Target, bacterial S-adenosylmethionine decarboxylase proenzyme: MAEDVQHKHLIVRAEVSEPPKDKLDTKIWMMELIENIGMKLLKGPYAEYVTKEGNKGVTCVAIIETSHLAMHVWDEVDPALLQLDVYTCGPLDPQLVFSAMQVWKPVKIEWKFLDREYNLKQLDANPFPSPGGP

Starting design, a 64-residue minibinder: MSRYELIAAWAKKNPGNKRGRFILRRYYENQDGDPKSKAEALSGFRLSDFSPEELAEIEEIAKQ

This is the structural model for those sequences.
Amino acid sequence: MAEDVQHKHLIVRAEVSEPPKDKLDTKIWMMELIENIGMKLLKGPYAEYVTKEGNKGVTCVAIIETSHLAMHVWDEVDPALLQLDVYTCGPLDPQLVFSAMQVWKPVKIEWKFLDREYNLKQLDANPFPSPGGP
Amino acid sequence: MSRYELIAAWAKKNPGNKRGRFILRRYYENQDGDPKSKAEALSGFRLSDFSPEELAEIEEIAKQ
């Protein structure tokens, strides 16, 4: 039984060919991800679709027990740009996050996985070669 | 009915809708929970999240 607080942060920049746009579908996706990574949802998720030209896309954020998730999508470009933060106070398996993202058909995923307790230590990062080529 | 009860009732009438199936699963997982747990399980859903067609169905349920 792990009782120690952890400070794990997965930072993701992705290019996706089928981005989320619907607020409710996006909230449901985030709720399922929170369950699958073993965290407890405390507030939200909260989602909005920004309609201003040049900045269109869905944003979705959630407060989880002692941490957060945040996702932002820019869908005026194809593939769409997707930014995702998953910050947990416990263990985190990045593969669970990447698996959840497959519904959006990523063509490129860039990521860093950090232990933020001291020195923002990088535990792992985008493997070579990068998913989605060159 | 509360918002949570309206949304759950809508989900019960829409088992073929993937959004309804997810909502119904969360509802049953918390059916025997205390009032706070039930509210928190569905507290992330707002009526403004639903499509106009879905919202019309929810409004019809509210009249009953």
């Amino acid at each position: 039984m792990a009782e120690d607080v952890q400070h794990k942060h997965l930072i993701v920049r992705a290019e996706v060919s089928e981005p989320p746009k619907d607020k409710l579908d996006t909230k449901i996706w985030m709720m399922e991800l929170i369950e699958n990574i073993g965290m407890k949802l405390l507030k939200g998720p909260y989602a909005e679709y920004v309609t201003k030209e040049g900045n269109k896309g869905v944003t979705c954020v959630a407060i989880i027990e002692t941490s957060h998730l945040a996702m932002h999508v820019w869908d005026e470009v194809d593939p769409a740009l997707l930014q995702l933060d998953v910050y947990t106070c416990g263990p985190l398996d990045p593969q669970l996050v990447f698996s959840a993202m497959q519904v959006w058909k990523p063509v490129k995923i860039e990521w860093k996985f950090l232990d933020r307790e001291y020195n923002l230590k990088q535990l792992d990062a985008n493997p070579f070669p990068s998913p989605g080529g060159p | 009915m509360s918002r949570y009860e309206l949304i759950a009732a809508w989900a019960k009438k829409n088992p073929g809708n993937k959004r309804g199936r997810f909502i119904l699963r969360r509802y049953y997982e918390n059916q025997d929970g205390d009032p706070k747990s039930k509210a928190e399980a569905l507290s992330g859903f707002r009526l403004s999240d639903f499509s106009p067609e879905e919202l019309a169905e929810i409004e019809e349920i509210a009249k009953q």

The site lies mainly along a target helix that includes Lys23 to Glu35. Its Leu24, Ile28 and Met31 form a hydrophobic strip, with the acidic Asp22 and Asp25 at one end, Glu32 and Glu35 at the other, and Lys23 and Lys27 alongside. The binder meets this surface with its second helix (Arg19, Phe22, Arg25, Arg26 and Glu29) and a loop (Gly44, Phe45, Arg46, Asp49 and Phe50).

Every structure and binding outcome here comes from computation rather than experiment. Each mutant is made from, and compared with, the best design so far, called the baseline.

The Phe45 to Asn mutant is dropped, as it is predicted to bind the target worse. In the baseline, this loop phenylalanine lies against target Leu24, Ile28 and Met31. With asparagine, the binder cannot be placed reliably, so its new contacts are unknown. A small polar amide is probably a poor cover for three hydrophobic side chains.

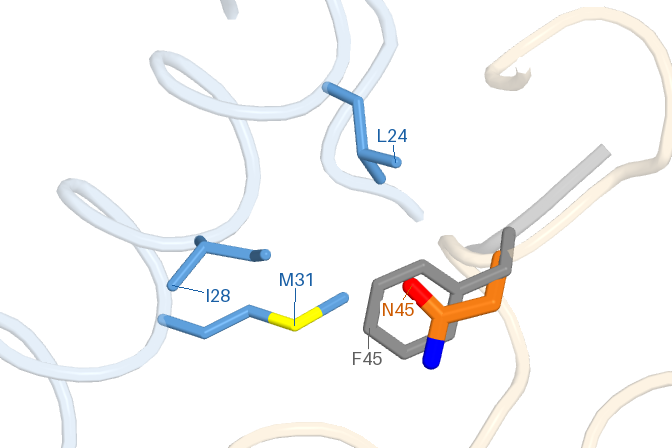
Binder Phe45 to Asn, overlaid on the earlier design's pose, with the old side chain in gray, the new one in orange, and target Leu24, Ile28 and Met31 in blue. Only one of the repeated predictions is pictured each time, with dashes for its possible hydrogen bonds; the description keeps to bonds found in a majority of the models.

For Arg46 to Trp, the predicted binding verdict is favorable. The arginine holds its positive charge close to target Lys27, whereas the neutral tryptophan only grazes that lysine. With so little new contact, relief of charge repulsion is a plausible source of the gain. Trp46 joins the baseline.

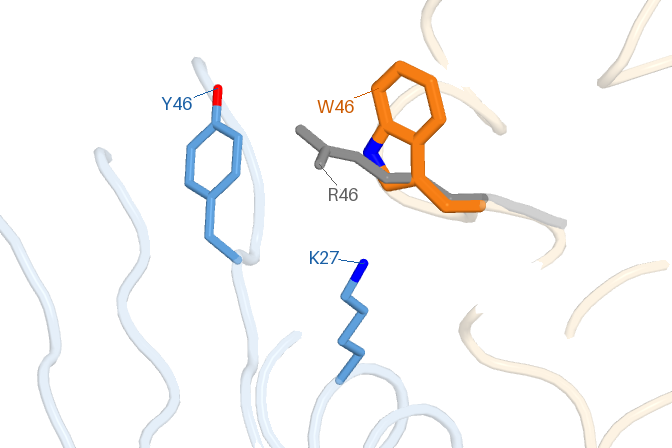
Binder Arg46 to Trp, with target Lys27 and Tyr46.

If Arg26 is changed to Lys, binding is expected to improve. The arginine, on the second helix, forms a salt bridge with target Glu35 and also touches Met31 in the current baseline. Lysine keeps only the salt bridge, while over in the loop binder Trp46 settles against target Tyr46. The shorter cation may let the binder sit a little differently without giving up the charge pair. Lys26 is carried forward.

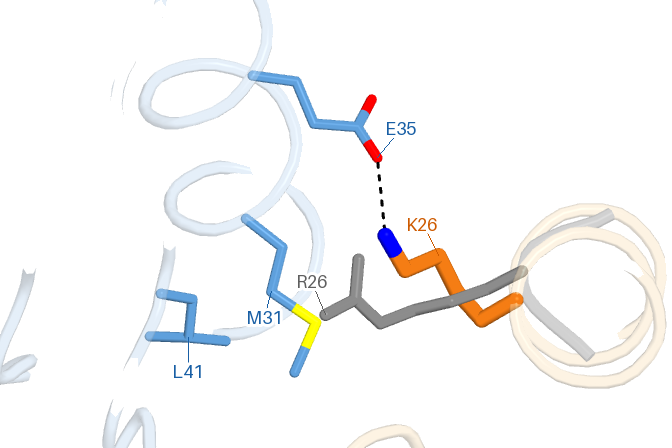
Binder Arg26 to Lys, with target Met31, Glu35 and Leu41.

The Phe50 to Tyr mutant is discarded, with far worse predicted binding. Phe50 rests on target Leu24, and the mutant has no dependable docked arrangement. Tyrosine adds only a hydroxyl, which suggests that the ring's surroundings have no room for it or no hydrogen-bond partner to offer.

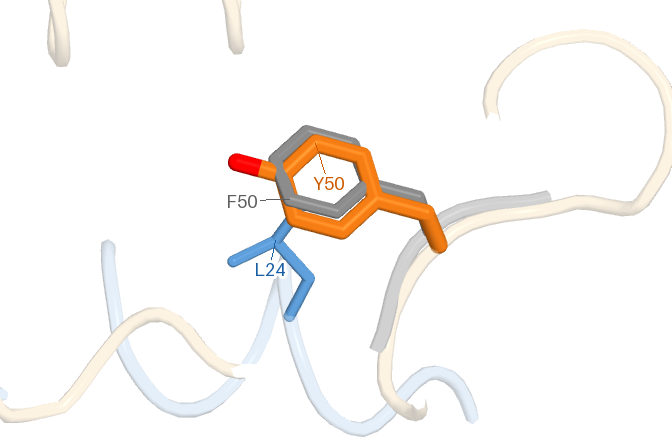
Binder Phe50 to Tyr, beside target Leu24.

For Phe22 to Tyr, the computed verdict on binding is unfavorable, and Phe22 stays. Both rings reach from the second helix to target Ile28, Met31 and Glu32, so the contacts do not explain the loss. One possibility is the cost of partly shielding a hydroxyl from water.

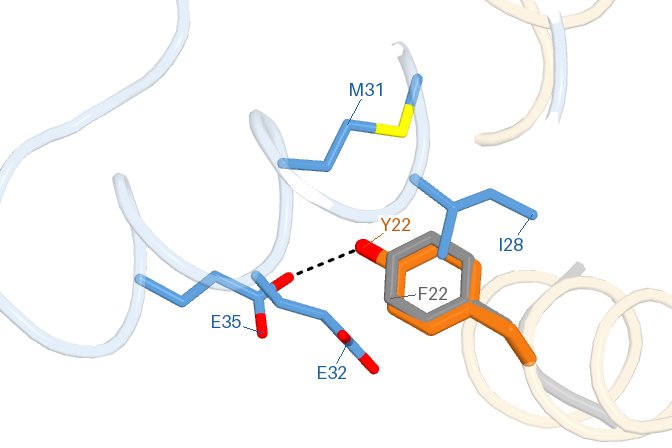
Binder Phe22 to Tyr, with target Ile28, Met31, Glu32 and Glu35.

Changing Asp49 to Ser is expected to compromise binding severely. The loop aspartate forms a salt bridge with target Lys27 and lies against both that lysine and Leu24. The mutant's position on the target is uncertain. Serine is shorter and uncharged, so it likely removes a charge pair that helps anchor the loop.

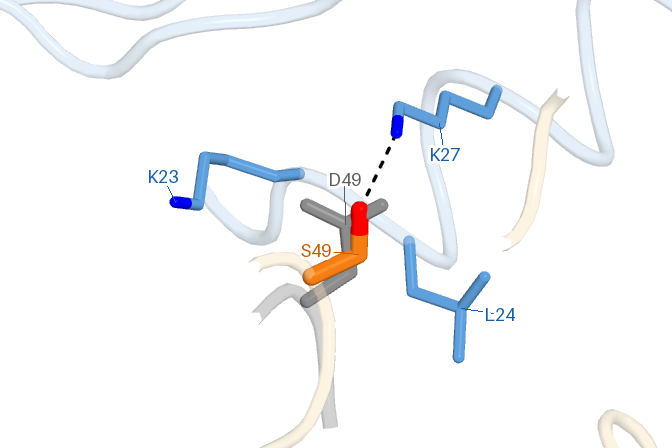
Binder Asp49 to Ser, with target Lys23, Leu24 and Lys27.

The Phe45 to Ala mutant is rejected, since it is modelled to bind far worse. A methyl group replaces the ring that spans target Leu24, Ile28 and Met31, and no trustworthy complex emerges. Taken with the asparagine result, this suggests that being nonpolar is not enough here and that the position also needs bulk.

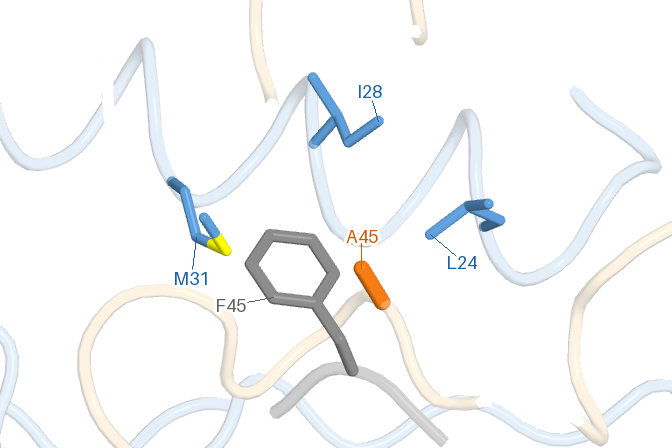
Binder Phe45 to Ala, with target Leu24, Ile28 and Met31.

For Lys26 to Gln, the binding prediction is unfavorable. Glutamine still reaches target Glu35, but makes a hydrogen bond where lysine makes a salt bridge. A neutral partner appears to be worth less than a positive one beside this carboxylate, and the baseline keeps Lys26.

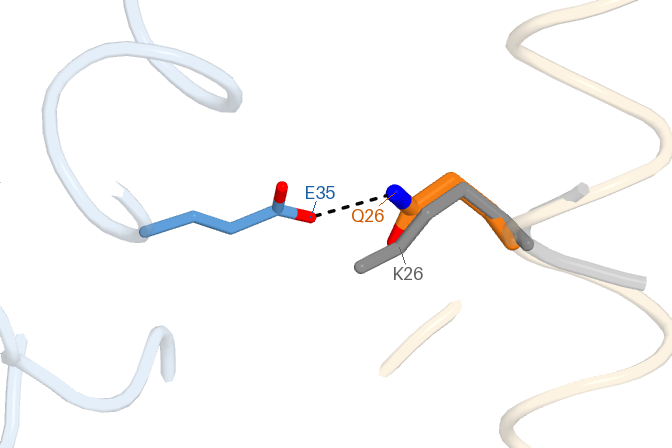
Binder Lys26 to Gln, beside target Glu35.

If Phe22 becomes Lys, predicted binding suffers badly. The baseline ring sits on target Ile28, Met31 and Glu32, while the lysine mutant cannot be docked with any certainty. Lysine could in principle pair with a nearby glutamate, but a flexible, charged chain seems a poor substitute for a broad nonpolar face.

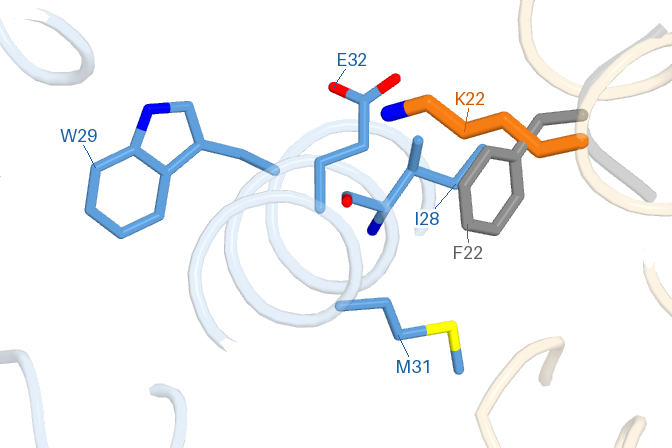
Binder Phe22 to Lys, overlaid on the earlier design's pose, with target Ile28, Trp29, Met31 and Glu32.

The Arg19 to Ala mutant is set aside, with much weaker computed binding. This helix arginine does two jobs: its charged tip pairs with target Asp22 and Asp25, and its long side chain lies along Leu24 and Ile28. Alanine retains only the Leu24 contact. Elsewhere, binder Trp46 leaves target Tyr46, and binder Glu29 is no longer close to target Glu35. Any relief from separating those two acids is apparently small beside the lost salt bridges and packing.

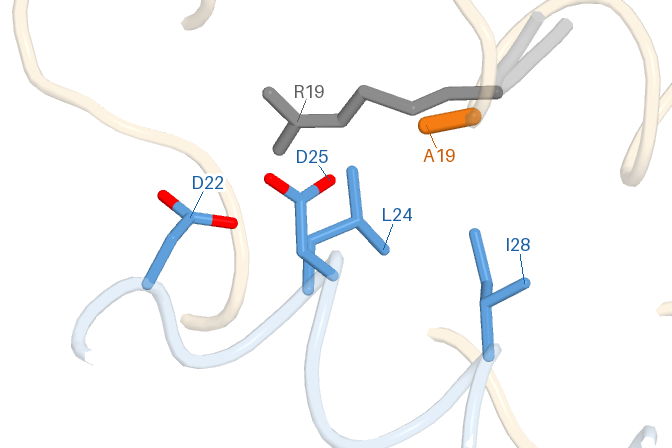
Binder Arg19 to Ala, with target Asp22, Leu24, Asp25 and Ile28.

For binder Gly44 to Ala, the modelled binding verdict is favorable. The loop's backbone hydrogen bond to target Lys27 survives, and the added methyl group meets target Met31. Binder Lys26 also comes into contact with that methionine. The gain probably reflects fuller coverage of the hydrophobic strip, and alanine may stiffen the loop as well. Ala44 enters the baseline.

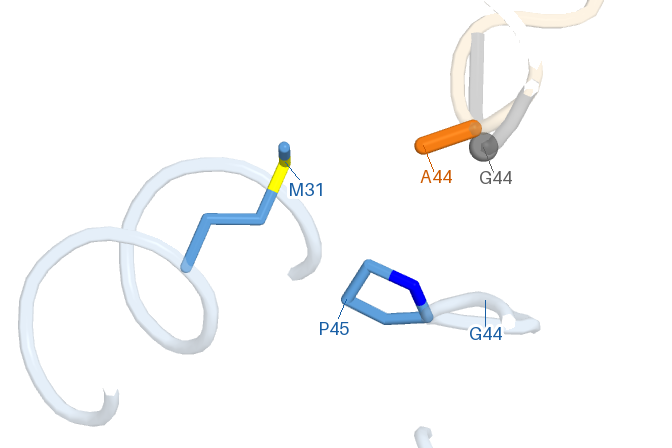
Binder Gly44 to Ala, with the target's Met31, Gly44 and Pro45.

Mutating Phe22 to Leu is expected to weaken binding greatly. In place of the ring's fit against target Ile28, Met31 and Glu32, there is no well-defined binding mode. Leucine is hydrophobic but smaller and branched, so the size and flatness of phenylalanine seem to matter too.

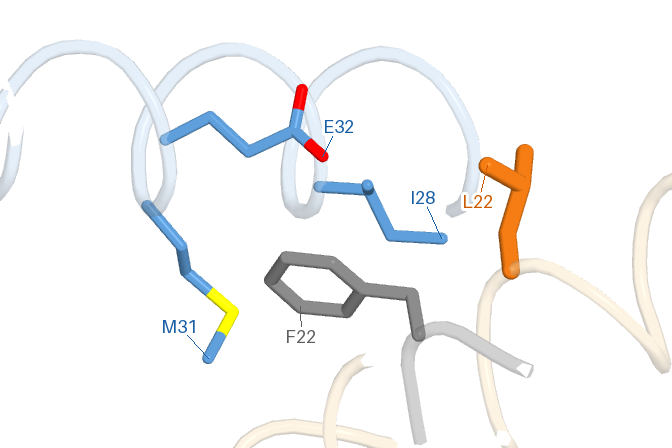
Binder Phe22 to Leu, with target Ile28, Met31 and Glu32.

The Ser2 to Ala mutant is a keeper, predicted to bind the target better. Neither residue makes a consistent target contact from this loop position near the binder's N-terminus. At the interface, binder Asp49 gains a salt bridge with target Lys23, and binder Lys26 loses its contact with Met31. The effect is presumably indirect, and the contacts do not show how it arises. The baseline now includes Ala2.

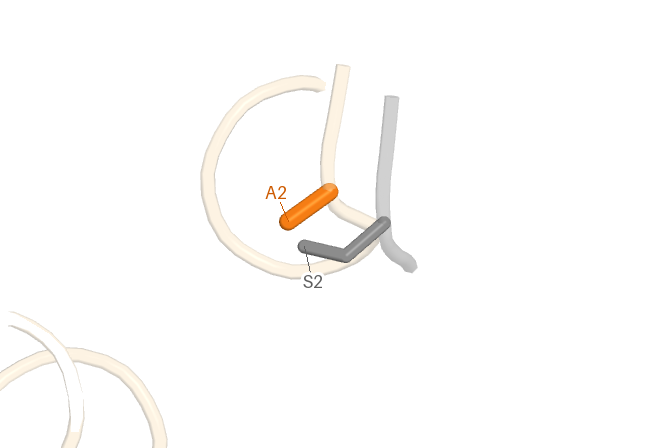
Binder Ser2 to Ala, with no target residue near enough to be drawn.

For Phe22 to Trp, the predicted effect on binding is unfavorable. Tryptophan keeps the contacts with target Ile28, Met31 and Glu32 and extends to Glu35. In the loop, however, binder Ala44 comes off target Met31, and binder Asp49 no longer fits closely against target Lys27. The larger ring may win its extra contact by nudging the rest of the interface out of place, and it is not kept.

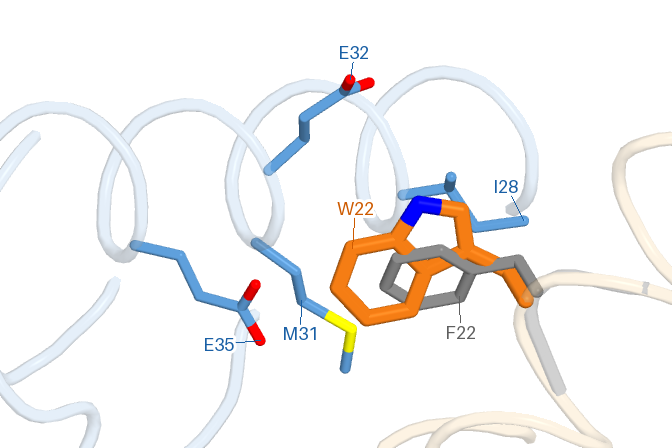
Binder Phe22 to Trp, with target Ile28, Met31, Glu32 and Glu35.

If Arg19 is changed to Glu, modelled binding is heavily compromised. Glutamate still lies along target Leu24 and Ile28, and binder Phe45 regains a contact with Ile28 that the current baseline lacks. But the salt bridges to target Asp22 and Asp25 are gone, and a negative charge now sits near Asp25. Since the packing survives, charge is the likely cause.

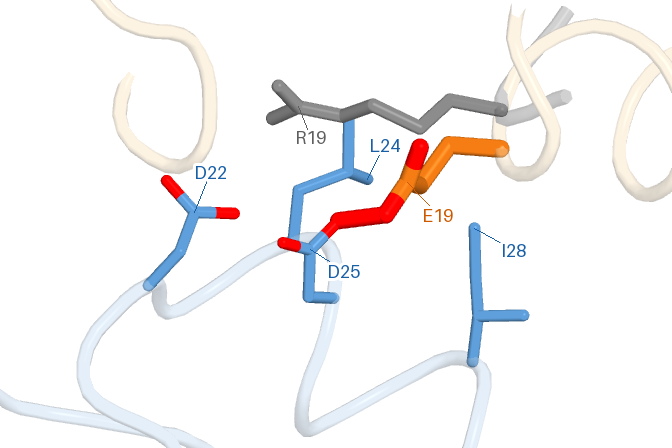
Binder Arg19 to Glu, with target Asp22, Leu24, Asp25 and Ile28.

The Ser48 to Glu mutant brings no clear gain or loss in predicted binding. The loop serine only brushes target Lys23, whereas glutamate forms a salt bridge with it but also comes near the target's own Glu48. Binder Asp49 meanwhile shifts its packing from target Lys27 to Lys23. The new attraction and repulsion may roughly cancel, and the baseline keeps Ser48.

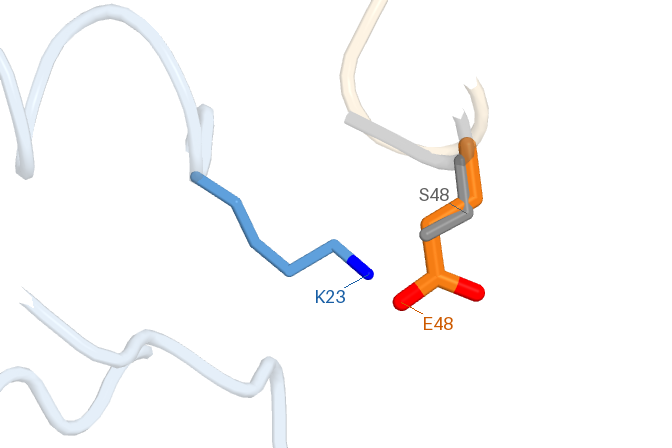
Binder Ser48 to Glu, beside target Lys23.

The best design overall carries Ser2 to Ala, Arg26 to Lys, Gly44 to Ala and Arg46 to Trp. It is predicted to bind far better than the starting design, and its interface is modelled with confidence.

Final design: MARYELIAAWAKKNPGNKRGRFILRKYYENQDGDPKSKAEALSAFWLSDFSPEELAEIEEIAKQ

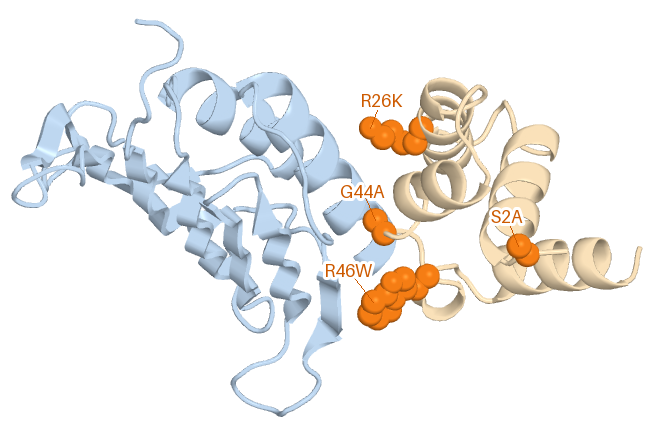
The whole final complex, with the target in pale blue, the binder in pale orange, and the side chains that differ from the start as orange spheres.

Against this target, the predictions favor a binder that covers the hydrophobic strip with well-fitting rings. Binder position 22 prefers phenylalanine over target Ile28 and Met31: tyrosine and tryptophan fare worse, and leucine and lysine far worse. Binder Phe45 covers target Leu24 and Met31, and Phe50 adds to the cover on Leu24. At binder position 44, alanine adds packing on Met31 while keeping the backbone hydrogen bond to target Lys27.

Around the strip, the predictions favor complementary charges: binder Arg19 for target Asp22 and Asp25, binder Asp49 for target Lys23 and Lys27, and a cation at binder position 26, preferably lysine, for target Glu35. Binder Arg25 also pairs with Glu35 and binder Glu29 remains near it, but neither is tested by mutation. At binder position 46, tryptophan, which ends up against target Tyr46, is preferred to arginine, and Ala2 helps for reasons that remain unclear. The changes to avoid on the binder are shrinking Phe45, adding a hydroxyl to Phe22 or Phe50, removing the charge at positions 19, 26 or 49, and placing like charges next to target Asp25 or Lys27.